# Designing a minibinder against RsmD

The target is the 16S rRNA (guanine(966)-N(2))-methyltransferase RsmD from bacterium SM23_31.

Target sequence: MKVNAGRYKGTPIKVSSDTAVRPTTGKIREWIFQILEPYIPGSRFLDLFAGTGIMGIEAISRGSKFAVFVDNATCVLIRKNLRNVNQVANTKIINEEVVHFLRRRHSTKFSFHIINADPPYNYDRFSQLLKAISHTRLLLDGGFFVLEHGQHSRINIPDTFISVLREKTFGETQVTIFKKGEL

Starting binder: MKKKLIVDVIDLGNDEDFQTMQLVFLLDDYLEGFEDGEYDEIIMNLKTKLSEEKIKEIVKETVKEMNPDLDFKLKKLKNGEFELTVYNKKKKQ

Backbone model:
């Protein structure tokens, strides 16, 4: 698996030997970053369920200001991959369960332009995840939330300012890009 | 009995937005320990390019506004680092 574009294009990204950790495919990544292209330079990127870290690493490669990686299982793998591409102080790895992370920081006065979430298949806290996203202050007004999920799941985020911008199906996976309104 | 935690020097990095995020997340984490009774005072040294005024703003918004029993002191050291003390006002020595 390799970085698709930007400063670190072509750099190999290590994957887990654990088959339960499945990275976002290159086709899915390209589609997401093509849509978000004008918003990546200078952005603050949050990679939830970061896995290998490929999404946050791709964002940095394409010009994001920094990335934060949240995962409770793969932090050693993410750290190895960050050493291979970027050892600068513009990344942070947080070893925490994602819903717990979001709830604990619901009132935090810091925000990201882009939040990515690729929860494991059959994630048992999926409805809690969507509720936590709807209440979080970590997503900037006018920011984007990217969610990879099953192709038959109907996604309802109960917040009138967060609406579907784009969605696309890739086999059994659906990717939905939401935009938070501006005032 | 007053419980103190002394934290080693924390390098917040070079980018101002990244340093802000680092300090905010760090303070959020320590707030949990105040609520759990793990300590009544924390003393930490910050290696940072944030201004004294910016640090005070962050601490006020992250700590004092979220828990009115807490207060803080900030001291600029000769080496350019900052000593930040966060403490419970109701737990005097």
């Amino acid at each position: 698996m390799k970085v698709n574009a930007g400063r670190y294009k072509g750099t190999p990204i290590k994957v887990s030997s654990d088959t339960a950790v499945r990275p976002t495919t290159g086709k899915i990544r390209e589609w997401i970053f093509q849509i978000l292209e004008p918003y990546i330079p200078g952005s603050r990127f949050l990679d939830l369920f970061a896995g290998t870290g490929i999404m946050g690493i791709e964002a940095i490669s394409r010009g994001s200001k920094f990335a934060v990686f949240v995962d409770n299982a793969t932090c050693v793998l993410i750290r190895k991959n960050l050493r291979n591409v970027n050892q600068v102080a513009n990344t942070k790895i947080i070893n925490e369960e994602v819903v717990h992370f979001l709830r604990r920081r619901h009132s935090t006065k810091f925000s990201f332009h882009i939040i990515n979430a690729d929860p494991p298949y059959n994630y048992d806290r999926f409805s809690q995840l969507l509720k936590a996203i709807s209440h979080t202050r970590l997503l900037l007004d006018g920011g984007f939330f990217v969610l990879e999920h099953g192709q038959h799941s109907r996604i309802n985020i109960p917040d009138t300012f967060i609406s579907v911008l784009r969605e696309k199906t890739f086999g059994e996976t659906q990717v939905t890009i939401f935009k938070k309104g501006e005032l | 009995m007053k419980k103190k935690l002394i934290v080693d020097v924390i390098d917040l990095g070079n980018d101002e937005d990244f340093q802000t995020m680092q300090l905010v997340f760090l303070l959020d984490d320590y707030l949990e320990g105040f609520e759990d009774g793990e300590y009544d005072e924390i003393i930490m040294n910050l290696k940072t390019k944030l201004s004294e005024e910016k640090i005070k703003e962050i601490v006020k918004e992250t700590v004092k506004e979220m828990n009115p029993d807490l207060d803080f002191k900030l001291k600029k050291l000769k080496n350019g680092e900052f000593e930040l003390t966060v403490y419970n006002k109701k737990k005097k020595q």

All structures and outcomes here are computed, not measured, with each effect judged by comparing how predicted interfaces score.

## The binder's acidic side chains

Problem 1. Asp29, in binder helix 1, forms salt bridges with target Arg104 and Arg105. What does p.Asp29Tyr do?

Solution. The variant ranks far lower and has no reliable binding pose, so the starting design remains the incumbent, the best so far. A neutral ring probably cannot replace a negative charge beside these arginines.

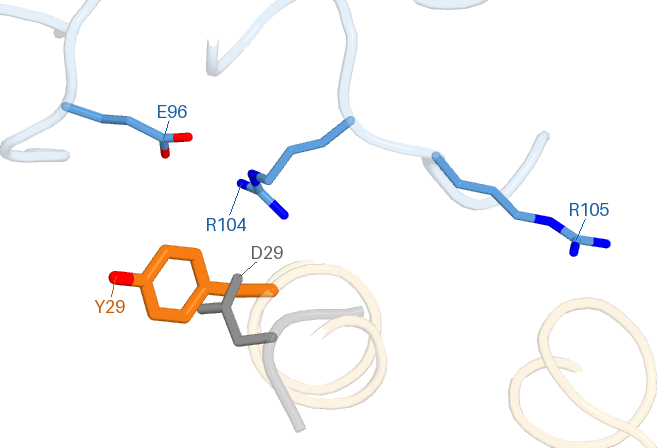
Substitution p.Asp29Tyr, with the old side chain gray, the new one orange, and target Glu96, Arg104 and Arg105 blue. Here and below, any dashes link polar atoms that lie close in one sampled model; only those that persist from model to model count as bonds in the text.

Problem 2. Binder Asp15 rests on target Lys65, Asp17 pairs with target Arg44 and Lys65, and Glu32 with target Arg104. How do p.Asp15Tyr, p.Asp17Glu and p.Glu32Asp fare together?

Solution. They come out far behind in the prediction and are dropped. The binder's placement is uncertain, leaving lost charge and altered reach as possible causes.

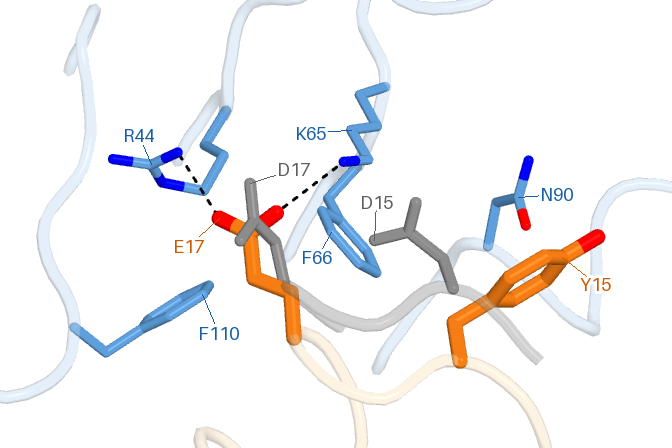
Substitutions p.Asp17Glu and p.Asp15Tyr with target Arg44, Lys65 and Phe66.

Problem 3. Binder Asp28 forms a salt bridge with target Arg105 and a hydrogen bond to target Thr108, while binder Leu31 has no steady partner. What follows from p.Asp28Glu with p.Leu31Phe?

Solution. This design ranks higher and becomes the incumbent. Glu28 keeps the bridge, packs against Arg105 and hydrogen-bonds to the target backbone at His106 and Ser107; Phe31 makes no lasting contact. Target Lys109 also switches partners, from binder Glu65 to Glu57. Glutamate's longer reach may explain the gain, but neither substitution is tested alone.

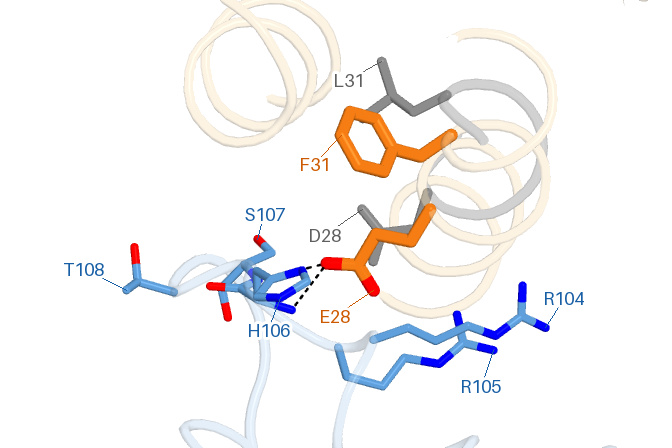
Substitutions p.Asp28Glu and p.Leu31Phe with target Arg105, His106, Ser107 and Thr108.

## The aromatic face of helix 1 and its neighbours

Problem 4. Binder Asp15 and Asp17 pair with target Lys65, and Asp17 also with Arg44. Binder Phe18 lies against target Phe66, Asn90, Thr91 and Lys92. What about p.Asp15Glu, p.Asp17Leu and p.Phe18Tyr?

Solution. The variant is predicted to bind far more weakly, and the incumbent stays. Glu15 only grazes the target, and Leu17 touches target Arg44 and Phe110 without salt bridges. Tyr18 hydrogen-bonds to the Thr91 backbone but leaves Lys92. Lost charge pairing plausibly contributes.

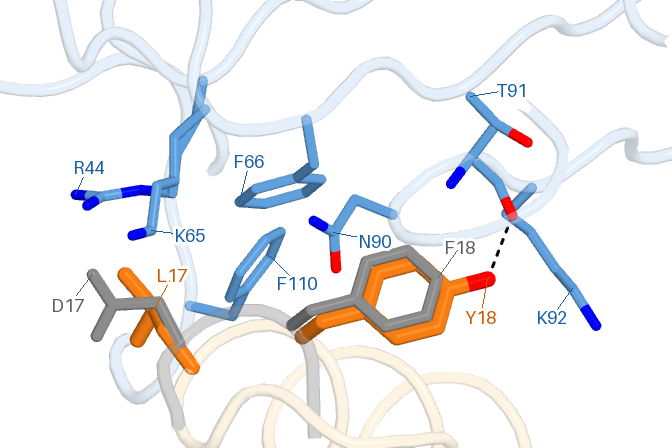
Substitutions p.Phe18Tyr and p.Asp17Leu with target Arg44, Lys65, Phe66 and Thr91.

Problem 5. Binder Phe25 nestles among target Ile94, Phe101, Arg105, Phe112 and Leu138. Binder Asp17 bridges to target Arg44 and Lys65, and Glu28 holds target Arg105 through Ser107. How does the design respond to p.Asp17Glu, p.Phe25Leu and p.Glu28Met?

Solution. It is inferior by the score and is set aside. Glu17 keeps the bridges, but Leu25 leaves the hydrophobic pocket, touching target Lys92, Arg105 and Phe110. Met28 retains its neighbours without the salt bridge or hydrogen bonds. Either loss could matter.

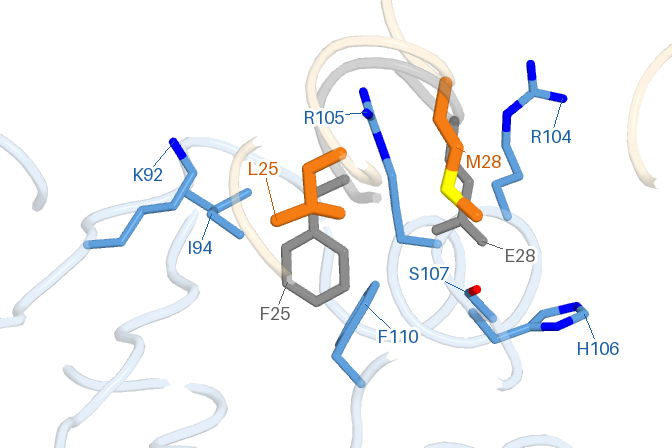
Substitutions p.Phe25Leu and p.Glu28Met with target Lys92, Arg105, His106 and Phe110.

Problem 6. Binder Phe18 spans target Phe66 and Asn90 through Lys92. What does p.Phe18Leu do alone?

Solution. It is expected to hurt greatly, so Phe18 stays. Leu18 reaches only Phe66, the binder shifts, and binder Gln22 loses its hydrogen bond to Lys92. This patch seems to need a broad ring as well as hydrophobicity.

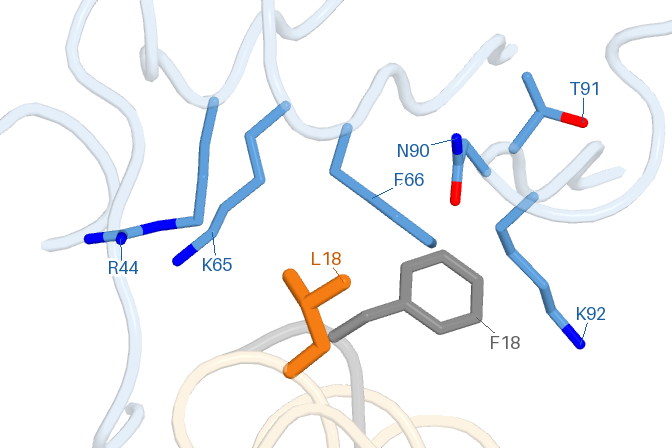
Substitution p.Phe18Leu with target Phe66, Asn90, Thr91 and Lys92.

Problem 7. Binder Asp17 pairs with target Arg44 and Lys65, and Phe25 occupies the pocket around target Phe101. Where does p.Asp17Glu with p.Phe25Met rank?

Solution. The pair ranks lower and is not kept. Glu17 again preserves the bridges. Met25 touches target Lys92, Phe101, Arg105, Phe110 and Phe112 but misses Ile94 and Leu138, suggesting that a flexible chain fills the pocket less well.

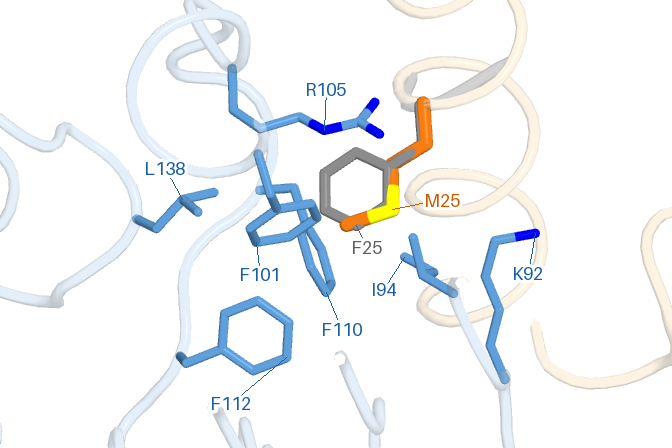
Substitution p.Phe25Met with target Ile94, Phe101, Phe112 and Leu138.

Problem 8. Binder Phe18 covers the target's Phe66 patch, while Thr62 in helix 2 just brushes target Ser107. What comes of p.Phe18Met with p.Thr62Glu?

Solution. The design falls far behind in the prediction, leaving the incumbent in place. Glu62 hydrogen-bonds to Ser107, but Met18 misses target Lys92, and binder Phe25 loses target Phe112. Round 6 makes the missing ring the likelier cause.

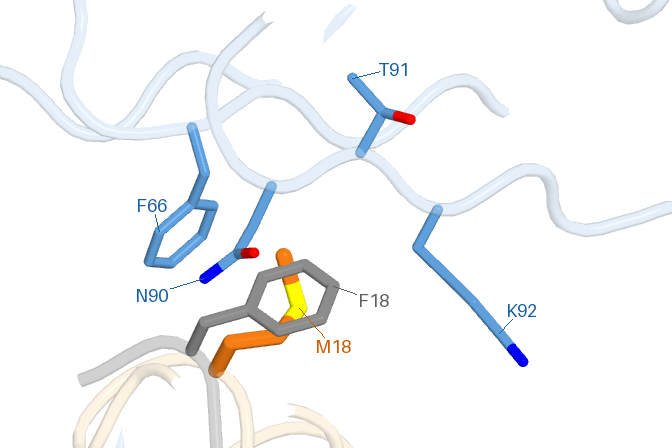
Substitution p.Phe18Met with target Phe66, Asn90, Thr91 and Lys92.

Problem 9. Binder Phe25 touches target Arg105 as well as the hydrophobic pocket. What is the effect of p.Phe25Glu?

Solution. Predicted binding is far weaker, and the substitution is discarded. No dependable complex emerges. Burying a carboxylate among nonpolar side chains probably costs more than the arginine could repay.

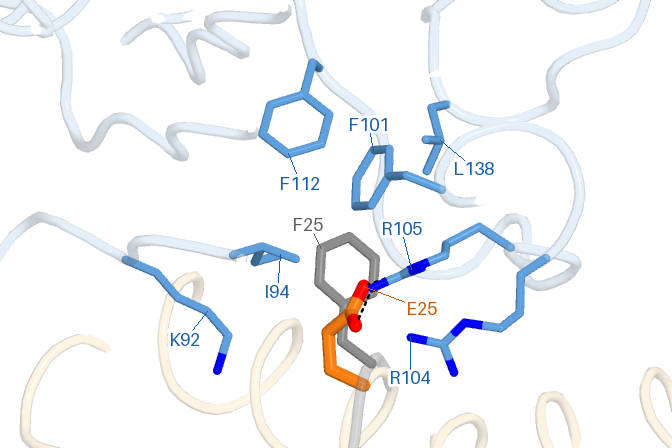
Substitution p.Phe25Glu with target Ile94, Phe101, Arg105 and Phe112.

Problem 10. Binder Asp17 forms salt bridges with target Arg44 and Lys65. How does p.Asp17Ile compare?

Solution. It is far inferior by the score, so Asp17 remains. The binder cannot be placed with confidence, probably because isoleucine offers these basic residues no countercharge.

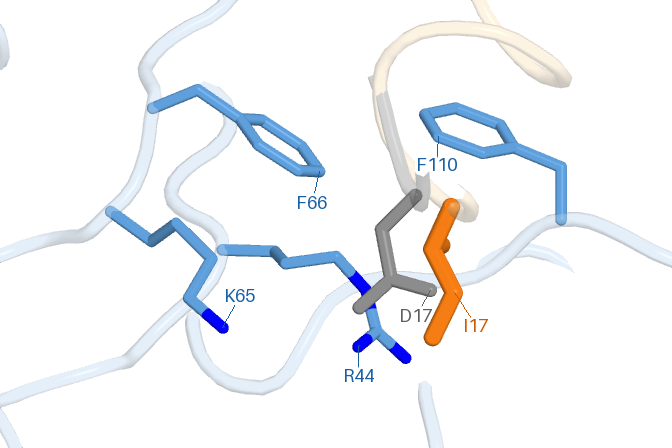
Substitution p.Asp17Ile with target Arg44, Lys65, Phe66 and Phe110.

Problem 11. Binder Asp15 pairs with target Lys65, Gln22 hydrogen-bonds to target Lys92, and Phe25 fills the pocket. What happens with p.Asp15Lys, p.Gln22Asp and p.Phe25Trp?

Solution. The combination ranks far lower, lacks a trustworthy pose and is dropped. Lys15 might repel Lys65, Asp22 might fall short, or Trp25 might be too bulky; this round cannot separate them.

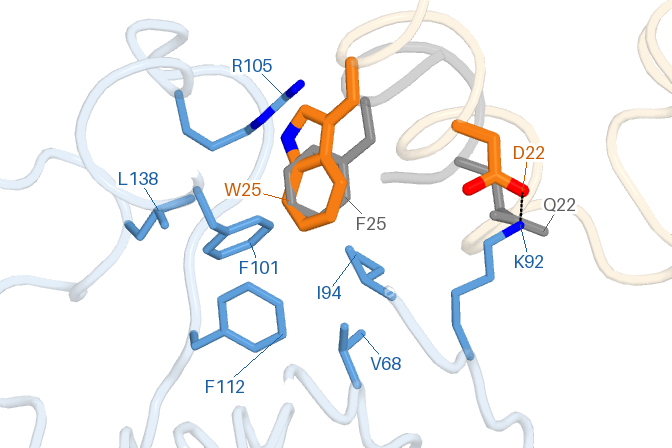
Substitutions p.Phe25Trp and p.Gln22Asp with target Lys92, Ile94, Phe101 and Phe112.

Problem 12. Binder Asp15 and Asp17 engage the target's Arg44 and Lys65 patch, and Phe18 rests on target Phe66. What do p.Asp15Tyr, p.Asp17Tyr and p.Phe18Tyr yield?

Solution. Together they are expected to hurt severely, and the incumbent stands. The modelled arrangement is too uncertain to read, though removing the acid at position 17 echoes round 10.

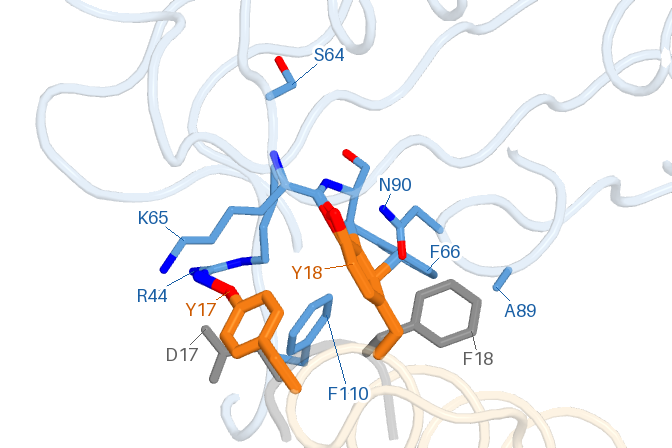
Substitutions p.Phe18Tyr and p.Asp17Tyr with target Arg44, Lys65, Phe66 and Asn90.

Problem 13. Binder Phe18 contacts target Phe66 and Asn90 through Lys92, Glu28 holds target Arg105 through Ser107, and Glu65 hydrogen-bonds to target Thr108. How do p.Phe18Tyr, p.Glu28Asp and p.Glu65Phe perform?

Solution. They come out behind in the prediction and are not adopted. Tyr18 bonds to the Thr91 backbone but loses Lys92, Asp28 merely leans on Arg105, and Phe65 finds no steady partner. The setback is smaller than in rounds 6 and 8, hinting that position 18 tolerates another ring better than a nonaromatic chain.

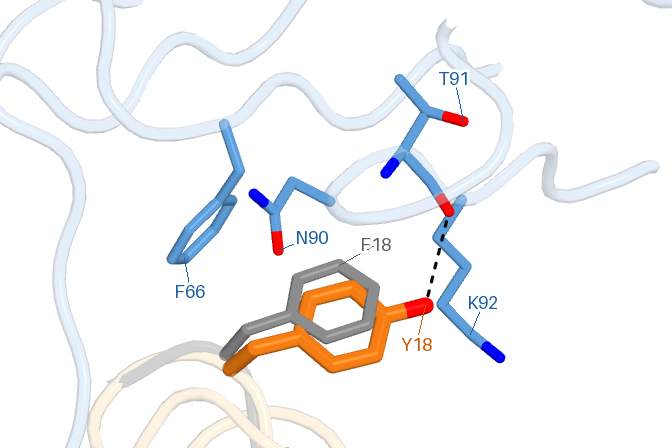
Substitution p.Phe18Tyr with target Phe66, Asn90, Thr91 and Lys92.

## Helix 2, the loops and the contact with target Lys92

Problem 14. Binder loop residues Asp8 and Asp69, like Met66 in helix 2, make no steady target contact. What results from p.Asp8Glu, p.Met66Lys and p.Asp69Asn?

Solution. The design is superior by the score and takes over as incumbent. Lys66 and binder Glu28 now pack against target His106, while Glu8 and Asn69 remain unengaged. Binder Asp17 gains contact with target Phe66, and Glu32 a salt bridge with target Arg104. Closer packing around His106 may contribute, but credit belongs to the set.

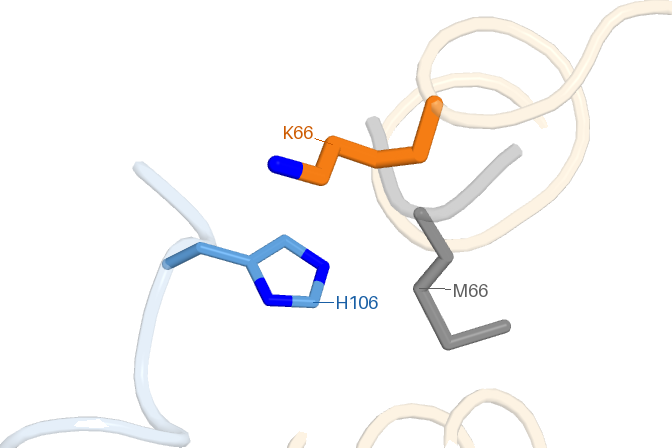
Substitution p.Met66Lys with target His106.

Problem 15. Binder Gln22 lies against target Lys92 and hydrogen-bonds to it. What does p.Gln22Tyr change?

Solution. The variant is predicted to bind more weakly, so Gln22 is retained. Tyr22 still touches Lys92 but without the hydrogen bond, and binder Met21 loses its contact there. The amide apparently suits this lysine better than a bulky ring.

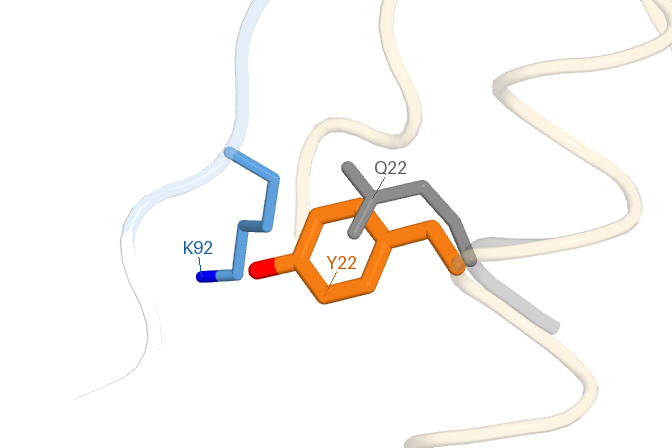
Substitution p.Gln22Tyr with target Lys92.

Problem 16. Val9 sits in a binder loop with no lasting target contact. How does p.Val9Pro fare?

Solution. It comes out ahead in the prediction and is kept. Pro9 also stays clear of the target, although binder Thr62 gains a hydrogen bond to target Ser107. Proline may stiffen the loop, but the contacts do not directly explain the gain.

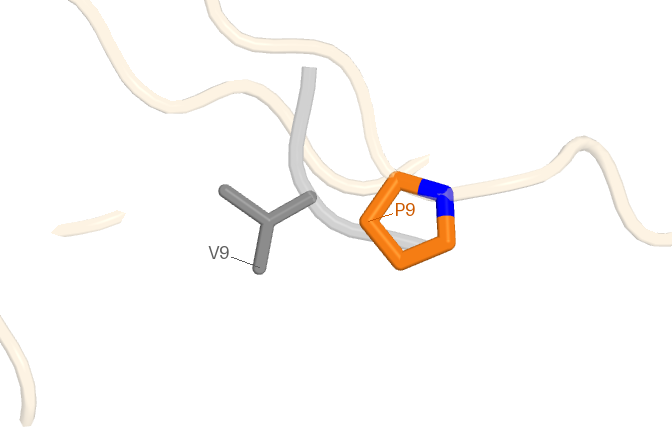
Substitution p.Val9Pro, with no target residue near enough to draw.

## The whole interface

The best design carries p.Asp8Glu, p.Val9Pro, p.Asp28Glu, p.Leu31Phe, p.Met66Lys and p.Asp69Asn. It ranks far higher than the start, and its interface is confidently predicted.

Final sequence: MKKKLIVEPIDLGNDEDFQTMQLVFLLEDYFEGFEDGEYDEIIMNLKTKLSEEKIKEIVKETVKEKNPNLDFKLKKLKNGEFELTVYNKKKKQ

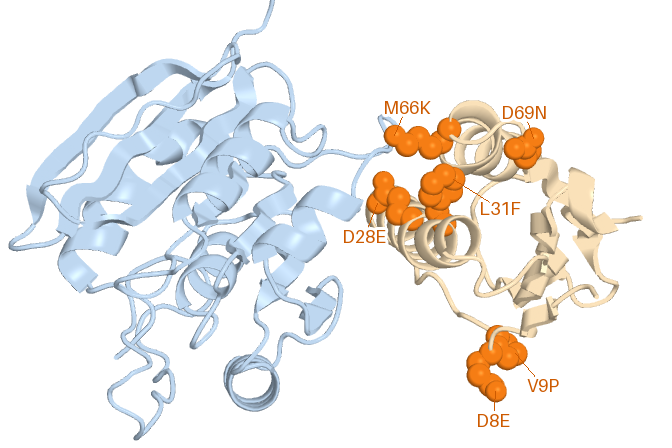
The final complex, with the target pale blue, the binder pale orange and side chains that differ from the start as orange spheres.

The predictions favor a helix with a hydrophobic centre and acidic flanks. Binder position 18 prefers phenylalanine across target Phe66 and Asn90 through Lys92, and position 25 prefers it in the target pocket of Ile94, Phe101, Phe112 and Leu138. Between them, binder Gln22 hydrogen-bonds to target Lys92, and binder Met21, never varied, adds packing.

On the flanks, the favored design has aspartates at binder positions 15 and 17 for the target's Arg44 and Lys65 patch, and Asp29 and Glu32 for its Arg104 and Arg105 patch. Binder Glu28 reaches the target backbone at His106 and Ser107, and binder Phe31 and Lys66 end up against His106, though each arrived with other substitutions. Helix 2 adds polar contacts from Glu57, Glu61 and Thr62 to the same target loop, and proline is favored away from the interface at binder position 9.

The predictions argue against removing the charge at binder position 17 or 29, giving up the ring at 18 or 25, placing an acid in the hydrophobic pocket, or trading the amide at 22 for tyrosine.